User: The target is a bacterial rhodanese-like domain-containing protein.

Target sequence: MQTLTAEQLRRVIEGPQRVPVINVLDQDSYEQKHIPESVSVPLSEPNFVDQVDEQVSNCTDPVVVYCASSSCDASERAAEKLERAGFTGVRDFEAGVEGWAEAGYRLEGEGESRPN

Starting binder sequence: NYVSEEELRRLLNYLLFAIAEVFGLSKEEARRMMEEYFEKGKALSLMQMVIEYAHENGKEEMERKVLEAANAYRRYKRQQ

Modelled complex:
């Protein structure tokens, strides 16, 4: 299992290549707050692997998964499921939403903006 | 690489028998389960469950063949 730091993830997101960044929490958690440019694919979905496959253009493309914090094991479990299904470019951002914020980076979502 | 319909069919036939063994189903029950999962866009998730079972139970040939089926299916989808 490959992992990455918040600084490495920031560089991936800001980089020239599109790399899917997958929030594996439930949809409500994603909608409240999430890493900018990431997409929601809950690990609990019965078609989780199929949905992640739809995010990549080629079978070997890199993909990053994350969940709430370093104490959340959902992203590790998600990465293991993907690797067993033949994904070869999976990386786990273990620090999650909390680690992203602790590194000083901005979050997006309904909990991060004001209603108009 | 290109994946022919014939090659995919052979791999999916193996998958059918693997599903029957893993879930303790008759061949007909396994076919219905497989058809339902494919129709509902859950094909790779089903194959992942079979691969995980094969890995945990030391069924090396099943693990390899179903992984081959998953890889072939992913390529075939992108040809369509």
């Amino acid at each position: 299992m490959q992992t990455l730091t918040a600084e490495q993830l920031r560089r991936v997101i800001e980089g020239p290549q599109r790399v899917p960044v997958i929030n594996v929490l439930d949809q409500d958690s994603y909608e409240q707050k999430h890493i900018p440019e990431s997409v929601s694919v809950p690990l609990s979905e019965p078609n989780f692997v199929d949905q992640v496959d739809e995010q990549v253009s080629n079978c070997t493309d890199p993909v990053v998964v994350y969940c709430a914090s370093s104490s959340c094991d959902a992203s590790e479990r998600a990465a293991e499921k993907l690797e067993r299904a033949g994904f070869t470019g999976v990386r786990d951002f273990e620090a999650g939403v909390e680690g992203w914020a602790e590194a000083g980076y901005r979050l997006e979502g309904e909990g991060e903006s004001r209603p108009n | 690489n290109y994946v022919s319909e014939e090659e995919l069919r052979r791999l999916l036939n193996y998958l059918l028998f693997a599903i029957a063994e893993v879930f303790g189903l008759s061949k007909e029950e396994a076919r219905r389960m497989m058809e339902e999962y494919f129709e509902k866009g859950k094909a790779l998730s089903l194959m992942q469950m079979v691969i995980e079972y094969a890995h945990e139970n030391g069924k090396e040939e099943m693990e390899r063949k179903v992984l081959e089926a998953a890889n072939a299916y992913r390529r075939y989808k992108r040809q369509q």

Reply: All structures and changes in binding discussed here are computed, and none is confirmed by measurement.

User: Is binding to the target diminished in the Leu44Met mutant?

Reply: Yes, greatly, according to the prediction. Leu44, in the binder's third helix, rests against the target's Val49, Asp50 and Asp53, and its backbone hydrogen-bonds to Asp50. With methionine, no reliable complex emerges. Both side chains are hydrophobic, so leucine's particular shape probably matters.

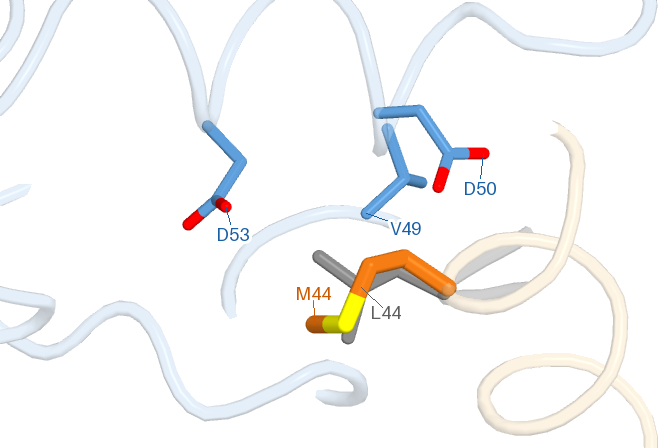
Leu44Met beside the target's Val49, Asp50 and Asp53, with the old side chain gray, the new one orange and target residues blue. Each close-up shows one of several predicted models, with close polar atoms joined by dashes; the text counts only contacts that most of the models share.

User: Is this binder improved by Ser45Glu?

Reply: It appears not; predicted binding worsens sharply. The binder's Ser45 hydrogen-bonds to the target's Asp50 and to the backbone of Pro46 and Val49. The mutant has no dependable placement, plausibly because glutamate is larger and lacks serine's hydrogen-donating hydroxyl.

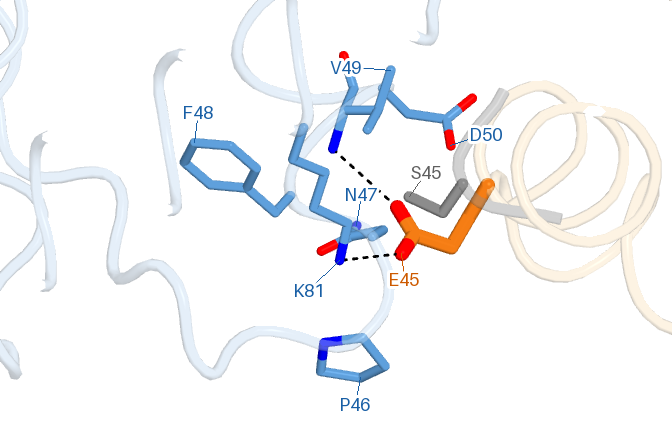
Ser45Glu with the target's Pro46, Val49 and Asp50.

User: Is the mutant with Lys42His and Gln48Glu a stronger binder than the running best?

Reply: Yes, it is predicted to be stronger, and it becomes the running best. His42 touches the target's Pro46 and Asn47, as lysine does. Glu48 keeps glutamine's packing against the target's Val49, Lys81 and Ala85, and adds salt bridges to Lys81 and Arg84, although the binder's His55 loses hold of Arg84. The new charge pairs are a likely benefit, but the two changes are not tested separately.

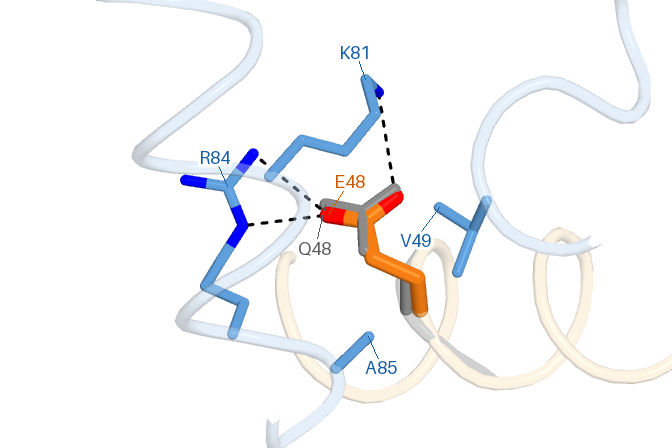
Gln48Glu with the target's Val49, Lys81, Arg84 and Ala85.

User: True or false: compared with the running best, combining Leu44Ala, Glu48Leu and Glu52Asp changes binding very little.

Reply: False; modelled binding deteriorates badly. Ala44 no longer reaches the target's Asp53, and Leu48 gives up both salt bridges and the contact with Val49. Asp52 still pairs with the target's Arg84, so suspicion falls mainly on the other two changes.

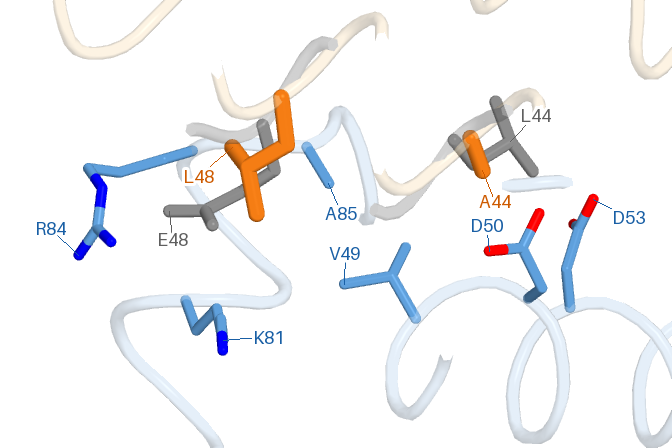
Leu44Ala and Glu48Leu with the target's Val49, Asp53, Lys81 and Arg84.

User: Is binding diminished by Ser45Val with Glu48His?

Reply: Yes, it is expected to fall steeply, and the binder finds no convincing position. Valine has no hydroxyl for the target's Pro46, Val49 and Asp50, and histidine has no negative charge for Lys81 and Arg84. Either loss could be responsible.

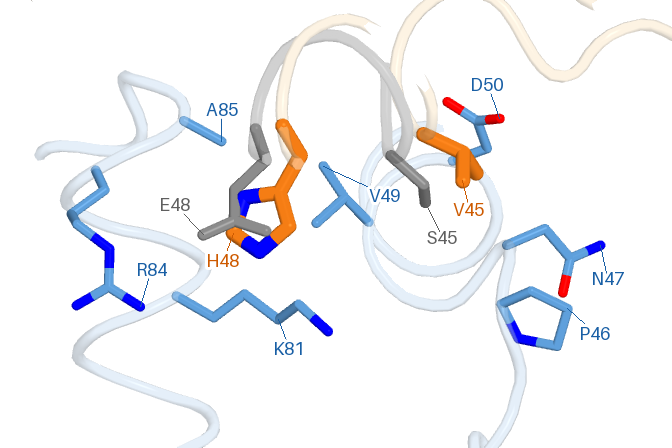
Ser45Val and Glu48His with the target's Pro46, Asp50, Lys81 and Arg84.

User: Is the binder improved by His55Glu, Glu56Lys and Arg75Ile together?

Reply: It appears so in the prediction, and all three carry forward. In the third helix, His55 has no stable partner, whereas Glu55 forms a salt bridge with the target's Arg84. Binder positions 56 and 75 make no lasting target contact before or after. Another acid beside Arg84 is the simplest explanation, though its share is not isolated.

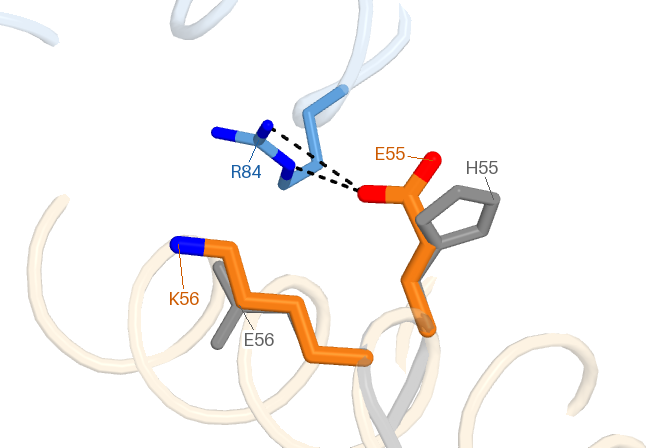
His55Glu and Glu56Lys with the target's Arg84.

User: Is the Glu48Met mutant a stronger binder than the running best?

Reply: No, it is predicted to be much weaker. Methionine still lies against the target's Arg84 and Ala85, but loses both salt bridges and the packing with Val49 and Lys81. This single change suggests that hydrophobic contact cannot replace the charge pairing here.

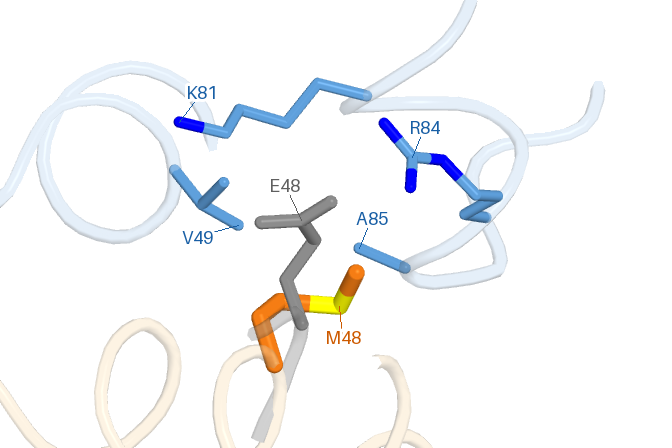
Glu48Met with the target's Val49, Lys81, Arg84 and Ala85.

User: True or false: the combination of His42Asn, Leu44Phe and Ile51Met changes binding very little.

Reply: False; computed binding deteriorates severely. In the running best, His42 meets the target's Pro46 and Asn47, Leu44 meets Val49, Asp50 and Asp53, and Ile51 leans on Arg84. The mutant yields no trustworthy arrangement to show which replacement does the harm.

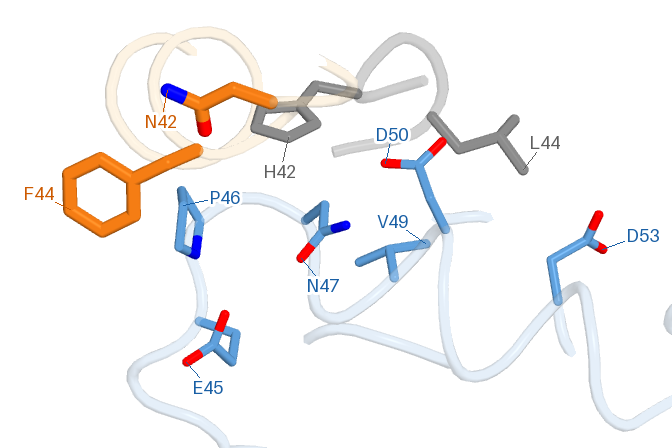
Leu44Phe and His42Asn, overlaid on the earlier design's pose, with the target's Pro46, Asn47, Val49, Asp50 and Asp53.

User: Is binding diminished by Leu44Phe alone?

Reply: Yes, the predicted loss is large, so this change could account for the previous result. Phenylalanine keeps all of leucine's partners, but the binder's Ser45 loses touch with the target's Asn47, and its Glu52 loses the salt bridge to Arg84. The ring may shift the helix, though these contacts hardly explain so big a drop.

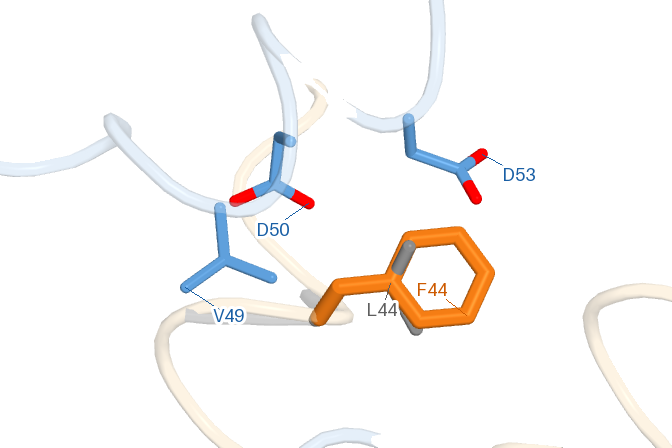
Leu44Phe with the target's Val49, Asp50 and Asp53.

User: Is the binder improved by Ser45Tyr with Ala70Tyr?

Reply: It appears not; modelled binding is far worse, with no credible complex. Tyrosine has a hydroxyl, but probably holds it too far out to recreate Ser45's hydrogen bonds. Ala70, in the binder's fourth helix, only grazes the target's Ala85, and a ring there may add crowding.

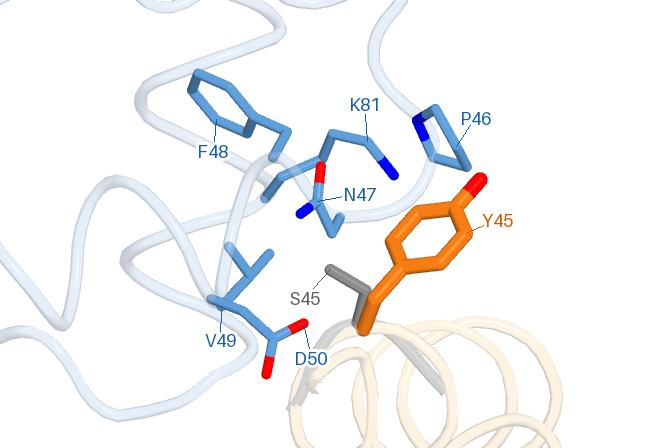
Ser45Tyr, overlaid on the earlier design's pose, with the target's Pro46, Val49 and Asp50.

User: Is the Ser45Leu mutant a stronger binder than the running best?

Reply: No, far weaker by prediction, and its placement is uncertain. Leucine cannot make serine's side-chain hydrogen bonds to the target's Pro46, Val49 and Asp50. Together with the glutamate, valine and tyrosine mutants, this suggests a site that needs both small size and a hydroxyl.

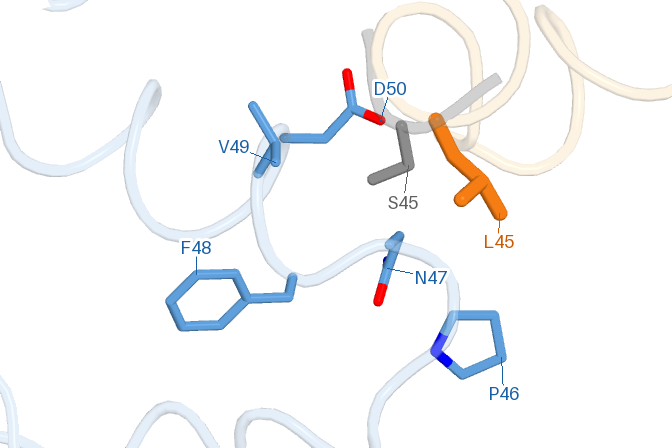
Ser45Leu with the target's Pro46, Asn47, Val49 and Asp50.

User: True or false: Leu44Tyr, Ala70Lys and Lys77Arg together change binding very little.

Reply: False; predicted binding deteriorates greatly, and no clear binding mode remains. Tyr44 is an aromatic ring, like the unfavorable Phe44, and Lys70 adds length near the target's Ala85. Arg77 keeps the positive charge with which Lys77 pairs with the target's Asp53, but its own effect is unknown.

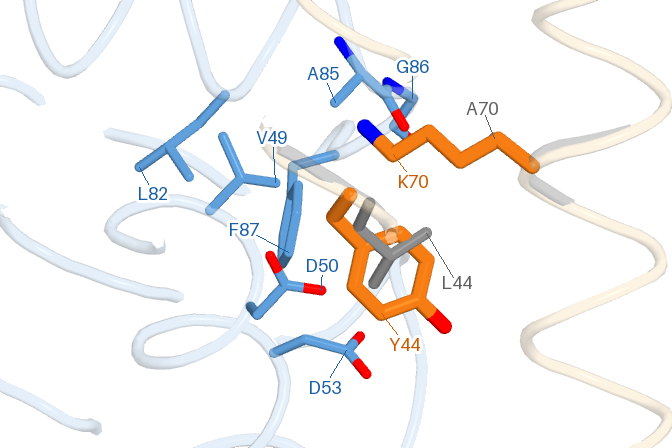
Leu44Tyr and Ala70Lys, overlaid on the earlier design's pose, with the target's Val49, Asp50, Asp53 and Ala85.

User: Is binding diminished in the Ala70Met mutant?

Reply: Yes, the prediction has it diminished. Methionine makes fuller contact with the target's Ala85, but the binder's Arg74 stops packing against the target's Asp53. The added bulk may disturb how the fourth helix sits, so more contact need not help.

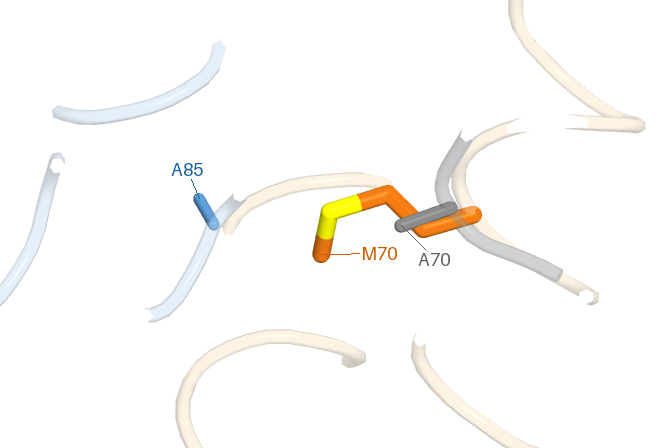
Ala70Met with the target's Ala85.

User: Is the binder improved by Arg78Leu?

Reply: It appears not; computed binding worsens. Arg78, in the fourth helix, forms a salt bridge with the target's Asp53 and hydrogen-bonds to the backbone of Asp53, Val56 and Ser57. Leucine merely brushes Ser57, presumably lacking the reach, charge and hydrogen donors this patch needs.

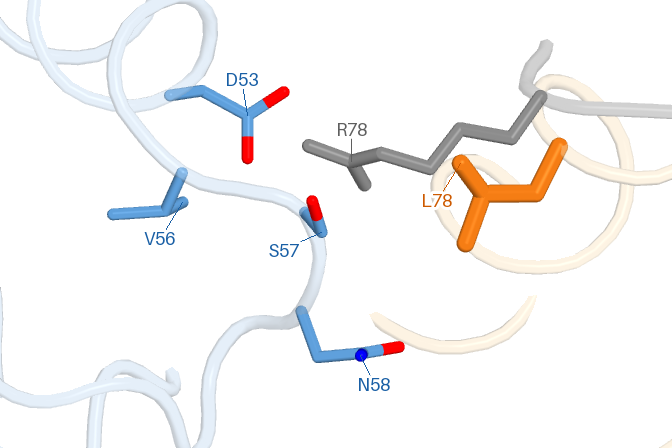
Arg78Leu with the target's Asp53, Val56 and Ser57.

User: Is the mutant with Leu44Ile and Ala70Pro a stronger binder than the running best?

Reply: No, it is expected to be much weaker, and it cannot be placed reliably. Isoleucine branches closer to the backbone than leucine, which may spoil the fit against the target's Val49, Asp50 and Asp53. Proline, near the target's Ala85, may distort the fourth helix. Their effects cannot be separated.

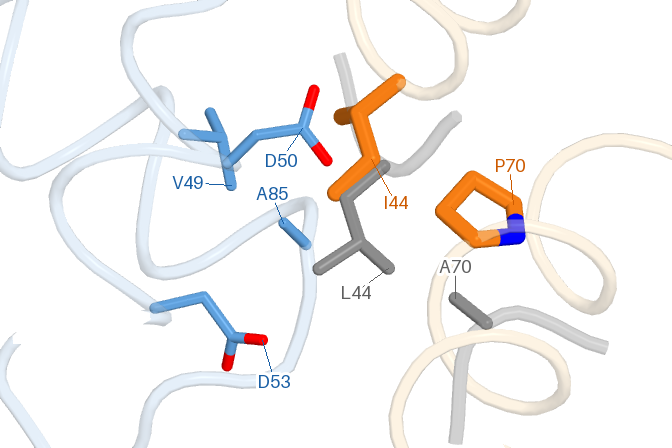
Leu44Ile and Ala70Pro with the target's Val49, Asp50, Asp53 and Ala85.

User: True or false: compared with the running best, Met49Ala changes binding very little.

Reply: False; predicted binding improves, and the change is kept. Neither side chain at this third-helix position has steady contact with the target. Elsewhere, the binder's Arg74 trades a hydrogen bond to the target's Ala85 backbone for one to Cys59, and Arg78 also comes to rest on Cys59. The effect seems indirect, and the contacts do not clearly explain it.

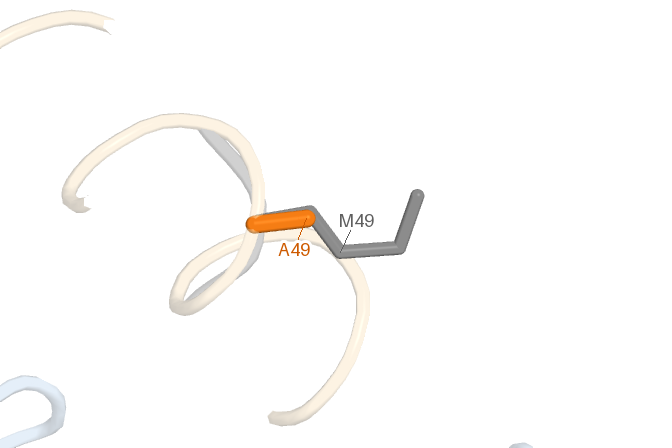
Met49Ala, with no target residue close enough to be drawn.

User: Which design is best overall?

Reply: The one carrying Lys42His, Gln48Glu, Met49Ala, His55Glu, Glu56Lys and Arg75Ile. It is predicted to bind far better than the starting design, with a confidently modelled interface.

Final sequence: NYVSEEELRRLLNYLLFAIAEVFGLSKEEARRMMEEYFEKGHALSLMEAVIEYAEKNGKEEMERKVLEAANAYRIYKRQQ

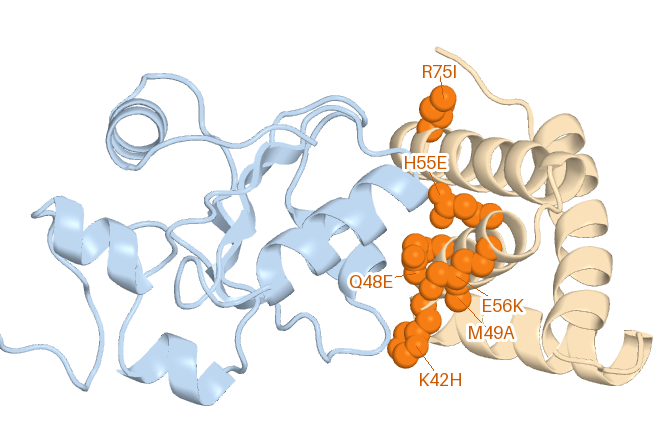
The whole final complex, with the target pale blue, the binder pale orange and side chains that differ from the start as orange spheres.

User: What does this target want from a binder?

Reply: The predictions favor a precise fit around the target's Val49 and Asp50. Leucine at binder position 44 supplies the shape and serine at 45 a small hydrogen-bonding group, while the backbone of residues 43 to 45 bonds to Asp50. Every mutant that replaces Leu44 or Ser45 fares much worse.

On either side, they favor complementary charge. The target's Lys81 and Arg84 suit acidic side chains, most clearly the binder's Glu48, with Glu52 and Glu55 also pairing with Arg84. The target's Asp53 suits long, positive ones: the binder's Arg74, Lys77 and Arg78, whose arginines also hydrogen-bond to the loop running from Val56 to Cys59.

They argue against reshaping binder position 44, enlarging 45 or 70, and trading the charges at 48 or 78 for hydrophobic side chains.